# Designing a helical minibinder for a grass 14-3-3 protein

The helical face of this 14-3-3 domain-containing protein from Poaceae poses a mixed chemical problem: aromatic and aliphatic side chains lie beside charged and polar groups. A binder has to cover the oily surface without leaving those groups buried and unpartnered. All structures and outcomes here are computed predictions, and none comes from an experiment.

Target sequence: MAAVDARVFYLKMKGDYHRYLAEFKTGAERKDAADSTLAAYQAAQDIAVKELPPTHPIRLGLALNFSVFYYEILSSPDRACSLAKQAFDEAISELDSLGEESYKDSTLIMQLLRDNLTLWTSDMQEDGGDEMRDANKPDEEQ

Starting binder, 67 residues: MLEKFIRIFLKLEILLNKSDKKNKKAMKRIISKSEEVLKELSNDEDYKEIVIISSKFIELIKKIIEQ

Computed backbone of the complex, before any changes:
């Protein structure tokens, strides 16, 4: 188990590094860092979903950071919310599997996932239907 | 030891997710603690790659904070 934990954590850290690099960079360098982030997080996610329980702190932390990447770097709020909600719901369904040693870490990350969902869902409602209606509206700037 | 590092690093990431100027002192404290645990973890060759990438990440965060 430690080998799988270490591998997922390594790939998550690789994604984390490139994600923060993307925030520091612009233009082509930012795009390259974002591509590297996506590749690392996806590789980590594929292993984590297959090998770790949904309450595992590394799996939850990966889902949190991956969803933030979608929201903040890729400007994809639907994917960010879907990923965060799925991770939260799966963890809720298996709360009985939490060991006392990891309980605090896992519940803290779950709270962060829920906080982001609440915030991001409120932001999307405030913008109301922009993804469906943007194409037909007259622009103020005209 | 890896679990201890993961817990400390999660706290660092929480502060980074809530980045604002009021958290600079807390971030510096957690960074120092992270470096301390990384030094202990570096004695274990099994975690060499984690130590390398984590060190790179911490140095990048230090640059961001100094701005």
């Amino acid at each position: 188990m430690a080998a799988v934990d270490a591998r997922v954590f390594y790939l998550k850290m690789k994604g984390d590094y490139h994600r923060y690099l993307a925030e520091f960079k612009t233009g082509a360098e930012r795009k390259d860092a974002a591509d590297s982030t996506l590749a690392a997080y996806q590789a980590a996610q594929d292993i984590a979903v297959k090998e770790l329980p949904p309450t595992h702190p590394i799996r939850l932390g990966l889902a949190l950071n991956f969803s933030v990447f979608y929201y903040e770097i890729l400007s994809s709020p639907d994917r960010a919310c879907s990923l965060a909600k799925q991770a939260f719901d799966e963890a809720i369904s298996e709360l009985d599997s939490l060991g006392e040693e990891s309980y605090k870490d896992s519940t803290l990350i779950m709270q962060l996932l829920r906080d982001n969902l609440t915030l991001w869902t409120s932001d999307m409602q405030e913008d109301g239907g922009d993804e469906m209606r943007d194409a037909n509206k007259p622009d103020e700037e005209q | 030891m890896l679990e201890k590092f993961i817990r400390i690093f999660l706290k660092l990431e929480i502060l980074l997710n809530k980045s604002d100027k009021k958290n600079k002192k807390a971030m510096k404290r957690i960074i120092s603690k992270s470096e301390e645990v990384l030094k202990e973890l570096s004695n274990d060759e099994d975690y060499k790659e984690i130590v390398i990438i984590s060190s790179k990440f911490i140095e990048l965060i230090k640059k961001i904070i100094e701005q």

The binder meets the target with its first and third helices. Each variant is made from the current lead, the best design so far, and compared with it. Substitutions are carried forward only when the variant becomes the lead.

## 1. I50F

Binder I50, in helix 3, packs against target A6, F9 and Y10. With phenylalanine there, predicted binding is weaker. The ring keeps target F9 and Y10 but leaves A6, and binder I53 loses target M13 and K14. Helix 1 gains contacts, including a salt bridge from binder K11 to target D105, but these apparently do not offset a ring too bulky for its place.

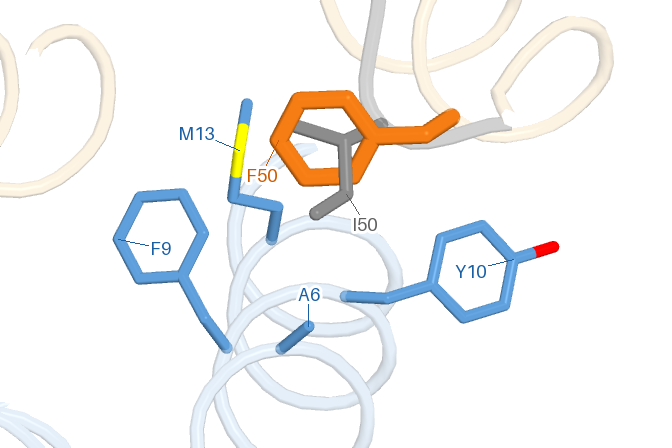
I50F beside target A6, F9, Y10 and M13, with the old side chain gray, the new one orange and target residues blue. Here and below, any dashes link polar atoms that lie close in one sampled model; some don't hold up in repeat predictions, and the text doesn't count them.

## 2. K56P

Binder K56 lies against target Y17 from helix 3. Proline is predicted to be harmful here. It only grazes Y17 and, lacking a backbone amide hydrogen, probably disturbs the helix too.

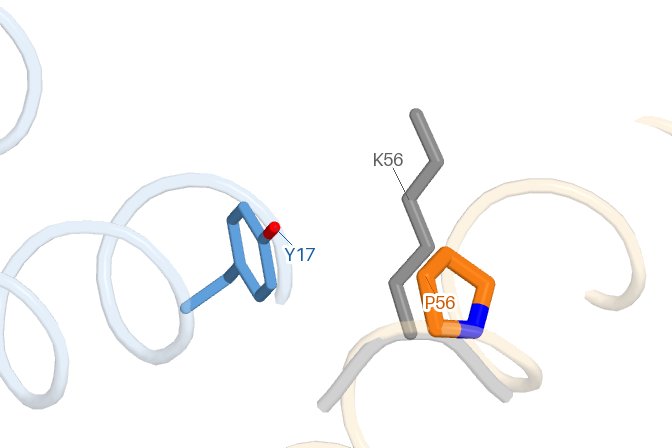
K56P and target Y17.

## 3. F9Y

The binder's F9, in helix 1, rests on target M13. Tyrosine is predicted to be highly advantageous, and this variant becomes the current lead. The ring keeps M13, also packs on the target's F9, and hydrogen-bonds to target D16, although binder R7 loses its salt bridge to target D105. The likely benefit is a hydroxyl that partners a carboxylate while the ring still covers nonpolar surface.

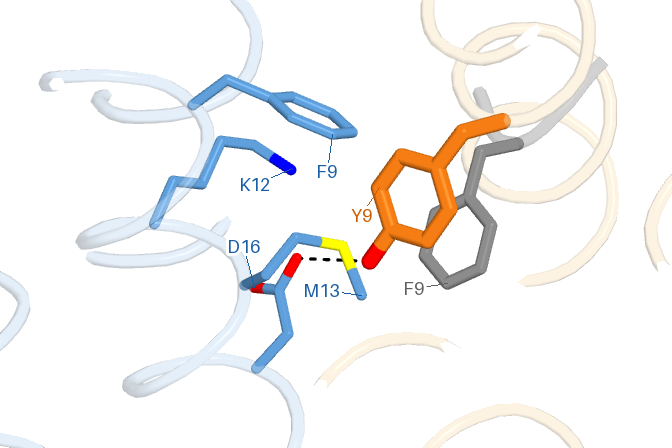
F9Y among target F9, K12, M13 and D16.

## 4. I50F

This substitution is now made alongside binder Y9, with I50 still touching target A6, F9 and Y10. The variant is a much poorer predicted binder. The phenylalanine trades target A6 for M13, and binder I53 loses target Y17. In both backgrounds, the ring seems to unsettle its neighbor on the next helical turn.

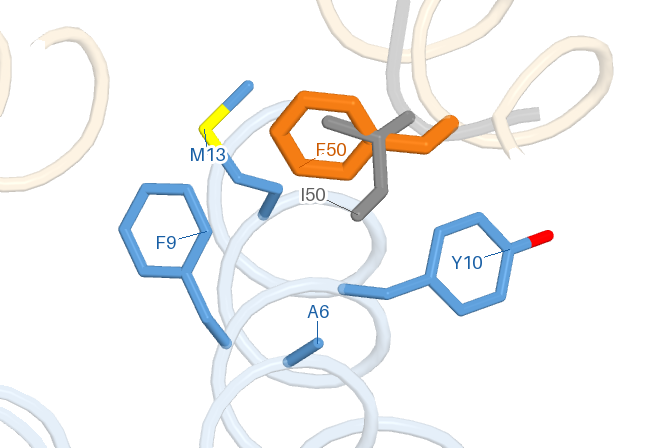
I50F with target A6, F9, Y10 and M13.

## 5. N17D + I53K

Binder N17, in helix 1, packs on target L64 and hydrogen-bonds to N65, while binder I53, in helix 3, sits among target Y10, M13, K14 and Y17. The pair is predicted to be severely damaging. No reliable binding geometry emerges, so new contacts cannot be read. Burying lysine in a largely nonpolar site near target K14 is plausibly costly, but either new charge could be responsible.

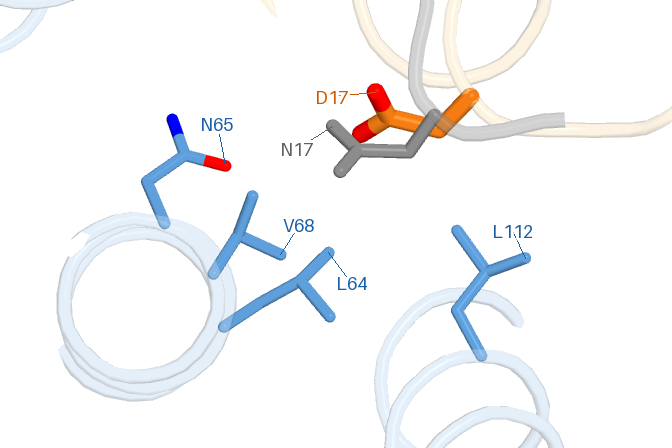
N17D near target L64, N65, V68 and L112, with the variant laid onto the earlier design's pose.

## 6. I53M

Here binder I53 changes alone, within its cluster of target Y10, M13, K14 and Y17. Predicted binding is far weaker. Methionine reaches the same residues and binder S54 gains target M13, but binder I50 loses target F9 and binder F57 loses M13. Hydrophobicity alone seems insufficient: isoleucine's compact, branched shape may seat the surrounding helix better than a flexible chain does.

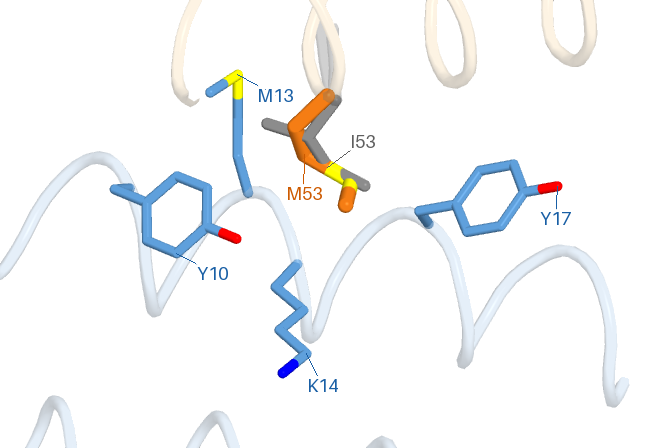
I53M amid target Y10, M13, K14 and Y17.

## 7. L60R

Binder L60, in helix 3, covers target Y17, Y20 and L21. Arginine is predicted to be very harmful. It keeps Y20 and forms a salt bridge with target E23, but abandons Y17 and L21, while binder N17, I50 and F57 also lose packing. An ion pair at the edge is probably a poor exchange for nonpolar burial.

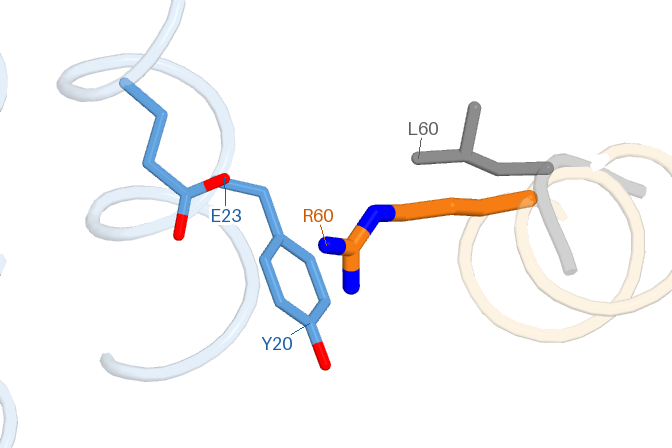
L60R with target Y20 and E23, the old binder laid onto the new pose.

## 8. E13H

Binder E13, in helix 1, forms a salt bridge with target K12 and a hydrogen bond with N65, while lying close to the like-charged D16. Histidine makes a far poorer predicted binder. It hydrogen-bonds to target D16 and N65, and binder R7 regains its bridge to target D105, but the K12 bridge is gone. That pairing appears to matter more than relief of the repulsion.

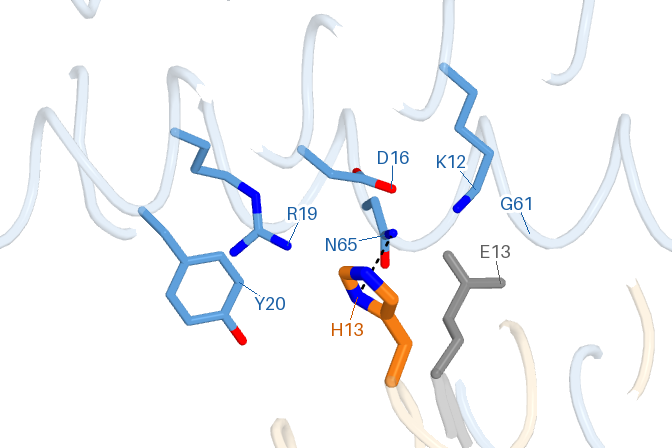
E13H near target K12, D16, R19, Y20, G61 and N65.

## 9. N17H

Binder N17, which touches target L64 and hydrogen-bonds to N65, now changes alone. Histidine is predicted to be tolerated, without displacing the lead. It gives up the hydrogen bond, keeps L64 and takes over target L112 from binder I14, while binder L2 gains target F9. The gains and losses may simply cancel.

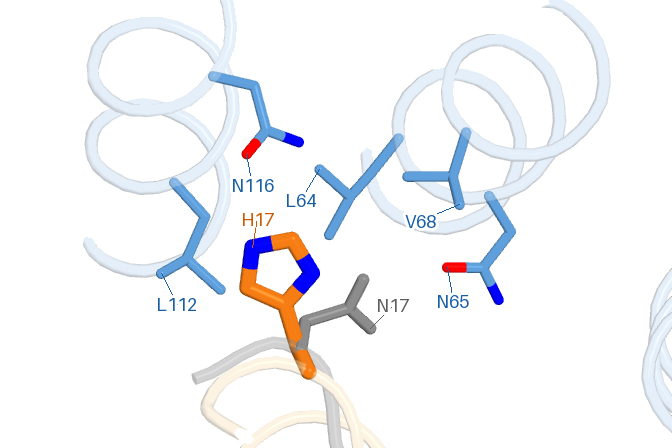
N17H beside target L64, N65, V68, L112 and N116.

## 10. F57I

Binder F57, in helix 3, spans target M13, D16, Y17 and Y20. With isoleucine, predicted binding is essentially unchanged, and the lead stays. The smaller side chain keeps all but D16, and new packing appears elsewhere, including binder I50 on target M13 and binder K63 on target F24. An aromatic ring seems unnecessary here.

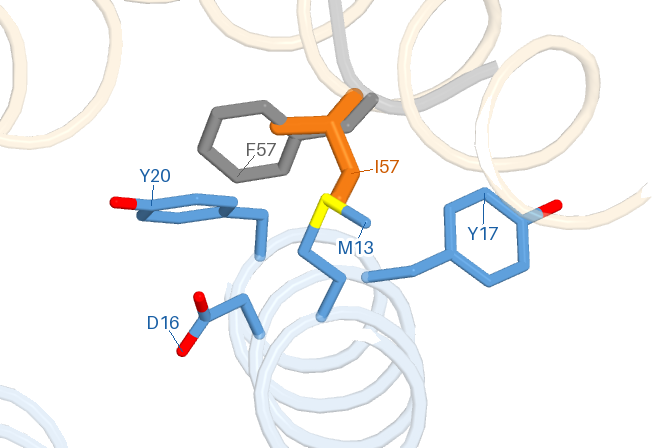
F57I with target M13, D16, Y17 and Y20.

## 11. I61P

Binder I61 packs on target Y20 from helix 3. Proline is predicted to be highly damaging. The model cannot place this variant with confidence, plausibly because proline breaks the helix that presents binder F57, L60 and I64.

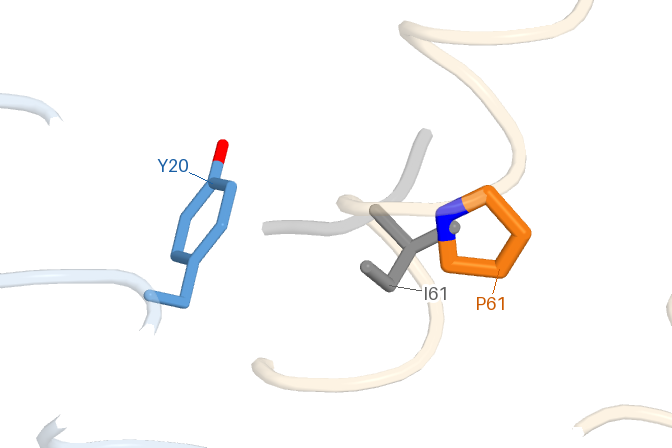
I61P and target Y20.

## 12. Q67S

Q67, the binder's last residue, only brushes target F24. Serine is predicted to be harmless but brings no advantage. It makes no lasting contact with the target, suggesting that the original one contributes little.

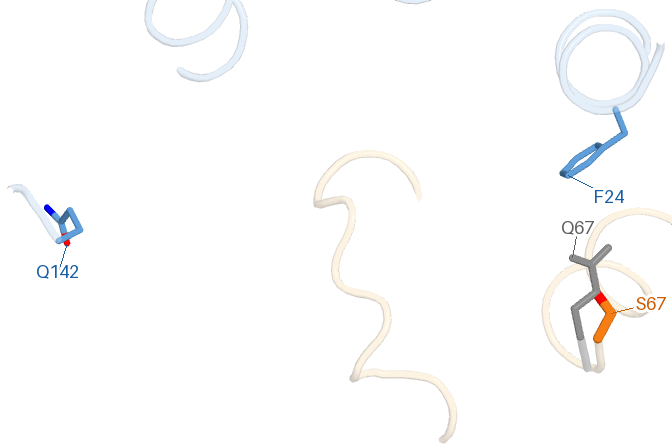
Q67S with target F24 and Q142.

## 13. L10F + S54F

Binder L10, in helix 1, lightly touches target P57, D105 and I109, and binder S54, in helix 3, skims target M13. With both rings, predicted binding is much weaker. Binder F10 packs on target L108 and I109, and binder F54 on target M13. Despite further gains elsewhere, binder I14 loses target L108 and L112, and binder N17 loses target L64. The added bulk may displace established packing, though neither substitution can be blamed individually.

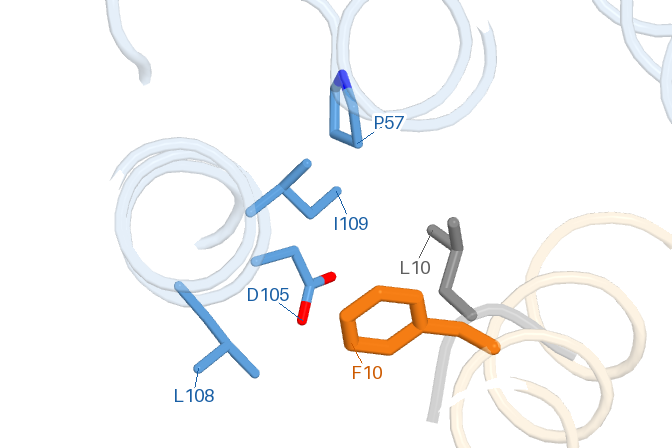
L10F beside target P57, D105, L108 and I109.

## 14. E13D + I50L

Binder E13 pairs with target K12 and N65, and binder I50 contacts target A6, F9 and Y10. Together the substitutions are predicted to be tolerated, and the lead is unchanged. Aspartate preserves the salt bridge and hydrogen bond, consistent with a need for the carboxylate. Leucine keeps target F9 and Y10 but loses A6, so bulk explains the earlier I50F results better than the missing A6 contact does.

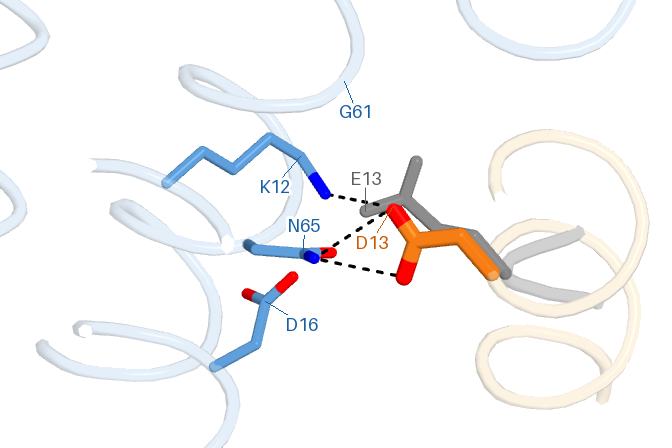
E13D with target K12, D16, G61 and N65.

## 15. Q67Y

Binder Q67, in marginal contact with target F24, is now replaced by an aromatic residue. Predicted binding stays about level, so the lead is retained. Like serine, tyrosine finds no stable partner, which suggests that this position lies outside the working interface.

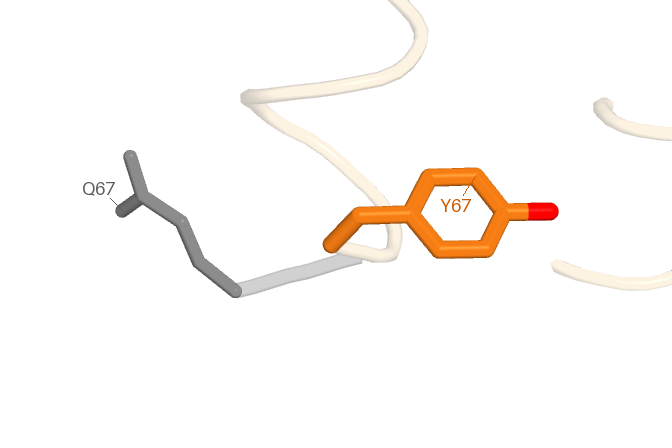
Q67Y, with the old binder laid onto the new pose and no target residue close enough to draw.

## 16. L10I

Binder L10, loosely touching target P57, D105 and I109, is exchanged for its isomer. The substitution is predicted to be helpful and enters the current lead. Isoleucine packs on target P57 and D105, and neighboring binder K11 gains a salt bridge to D105. Branching closer to the backbone probably improves the fit without adding volume.

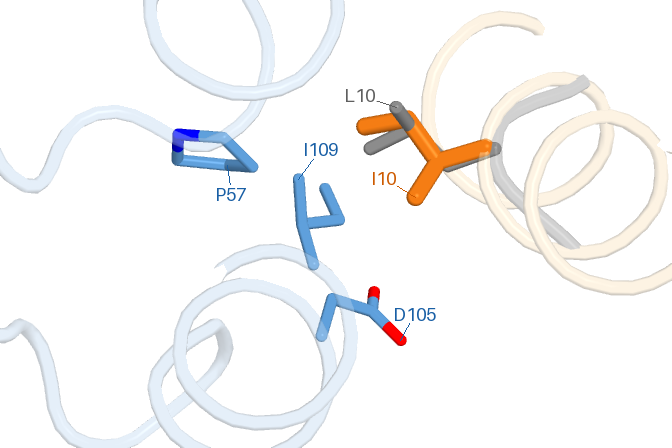
L10I near target P57, D105 and I109.

## 17. L16M + L60E

Binder L16, in helix 1, grazes target Y20, whereas binder L60 packs on target Y17, Y20 and L21. The variant is a far poorer predicted binder. Methionine stays as peripheral as the leucine it replaces, while glutamate keeps only faint contact with Y17 and Y20. The effects are not separated, but L60R suggests that a charge on this nonpolar patch is the likelier cause.

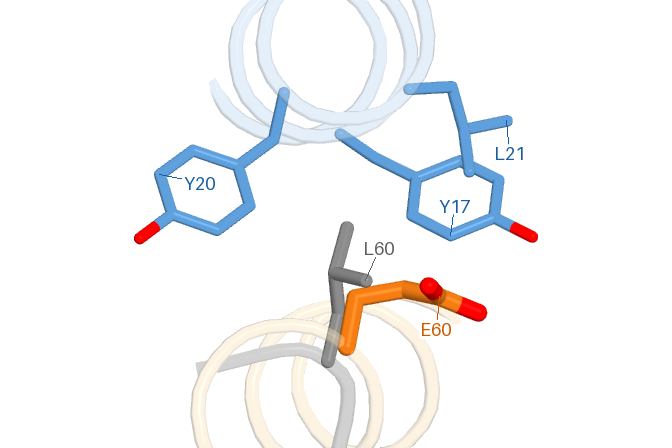
L60E with target Y17, Y20 and L21.

## 18. S19G + F57T

Binder S19 sits in a loop with no persistent target contact, and binder F57 lies across target M13, D16, Y17 and Y20. Predicted binding is stronger, and both substitutions join the lead. Glycine also stays clear of the target, while threonine keeps the ring's partners, and binder L60 and K63 gain target F24. A smaller side chain may let helix 3 settle closer, or glycine may ease the loop. Since F57I also brought K63 onto F24 without a predicted gain, the contacts do not settle which substitution helps.

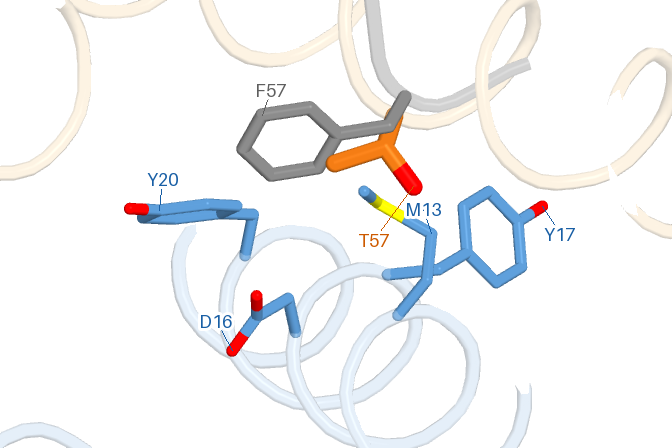
F57T among target M13, D16, Y17 and Y20.

## The resulting design

The best design carries F9Y + L10I + S19G + F57T. It is a much better predicted binder than the start, and its interface is modelled with confidence.

Final sequence: MLEKFIRIYIKLEILLNKGDKKNKKAMKRIISKSEEVLKELSNDEDYKEIVIISSKTIELIKKIIEQ

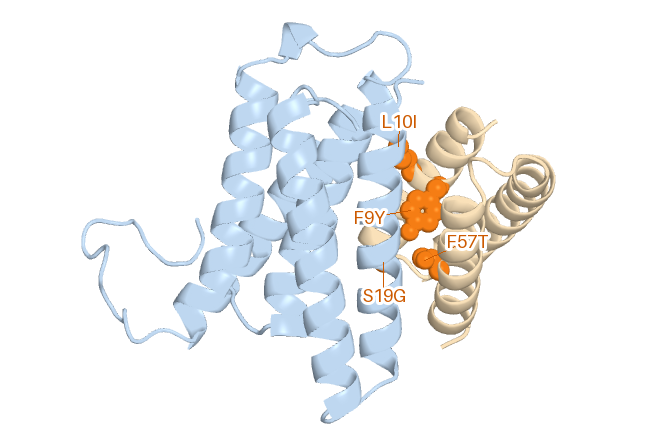
The whole final complex, with the target pale blue, the binder pale orange and side chains that differ from the start as orange spheres.

## What this target wants

On helix 1, the predictions favor tyrosine at binder position 9, covering target F9 and M13 while hydrogen-bonding to D16. This is the largest predicted gain from a single substitution. They also favor isoleucine at 10, against target P57 and D105, and a carboxylate at 13 to pair with target K12. Binder I6 and I14 supply nonpolar packing, though neither is varied here.

On helix 3, they favor aliphatic side chains along the target's tyrosine-rich surface: isoleucine or probably leucine at binder position 50, isoleucine at 53 and leucine at 60. Position 57 accepts smaller, branched residues, with threonine tested only alongside S19G. Elsewhere, binder position 17 tolerates histidine, and 67 appears indifferent.

The predictions argue against proline in helix 3, phenylalanine at 50, methionine at 53, charge at 60 and histidine in place of the acid at 13. Paired substitutions add caution about new charges at 17 and 53, and about rings at 10 and 54. A new contact is best judged against the packing or pairing it displaces.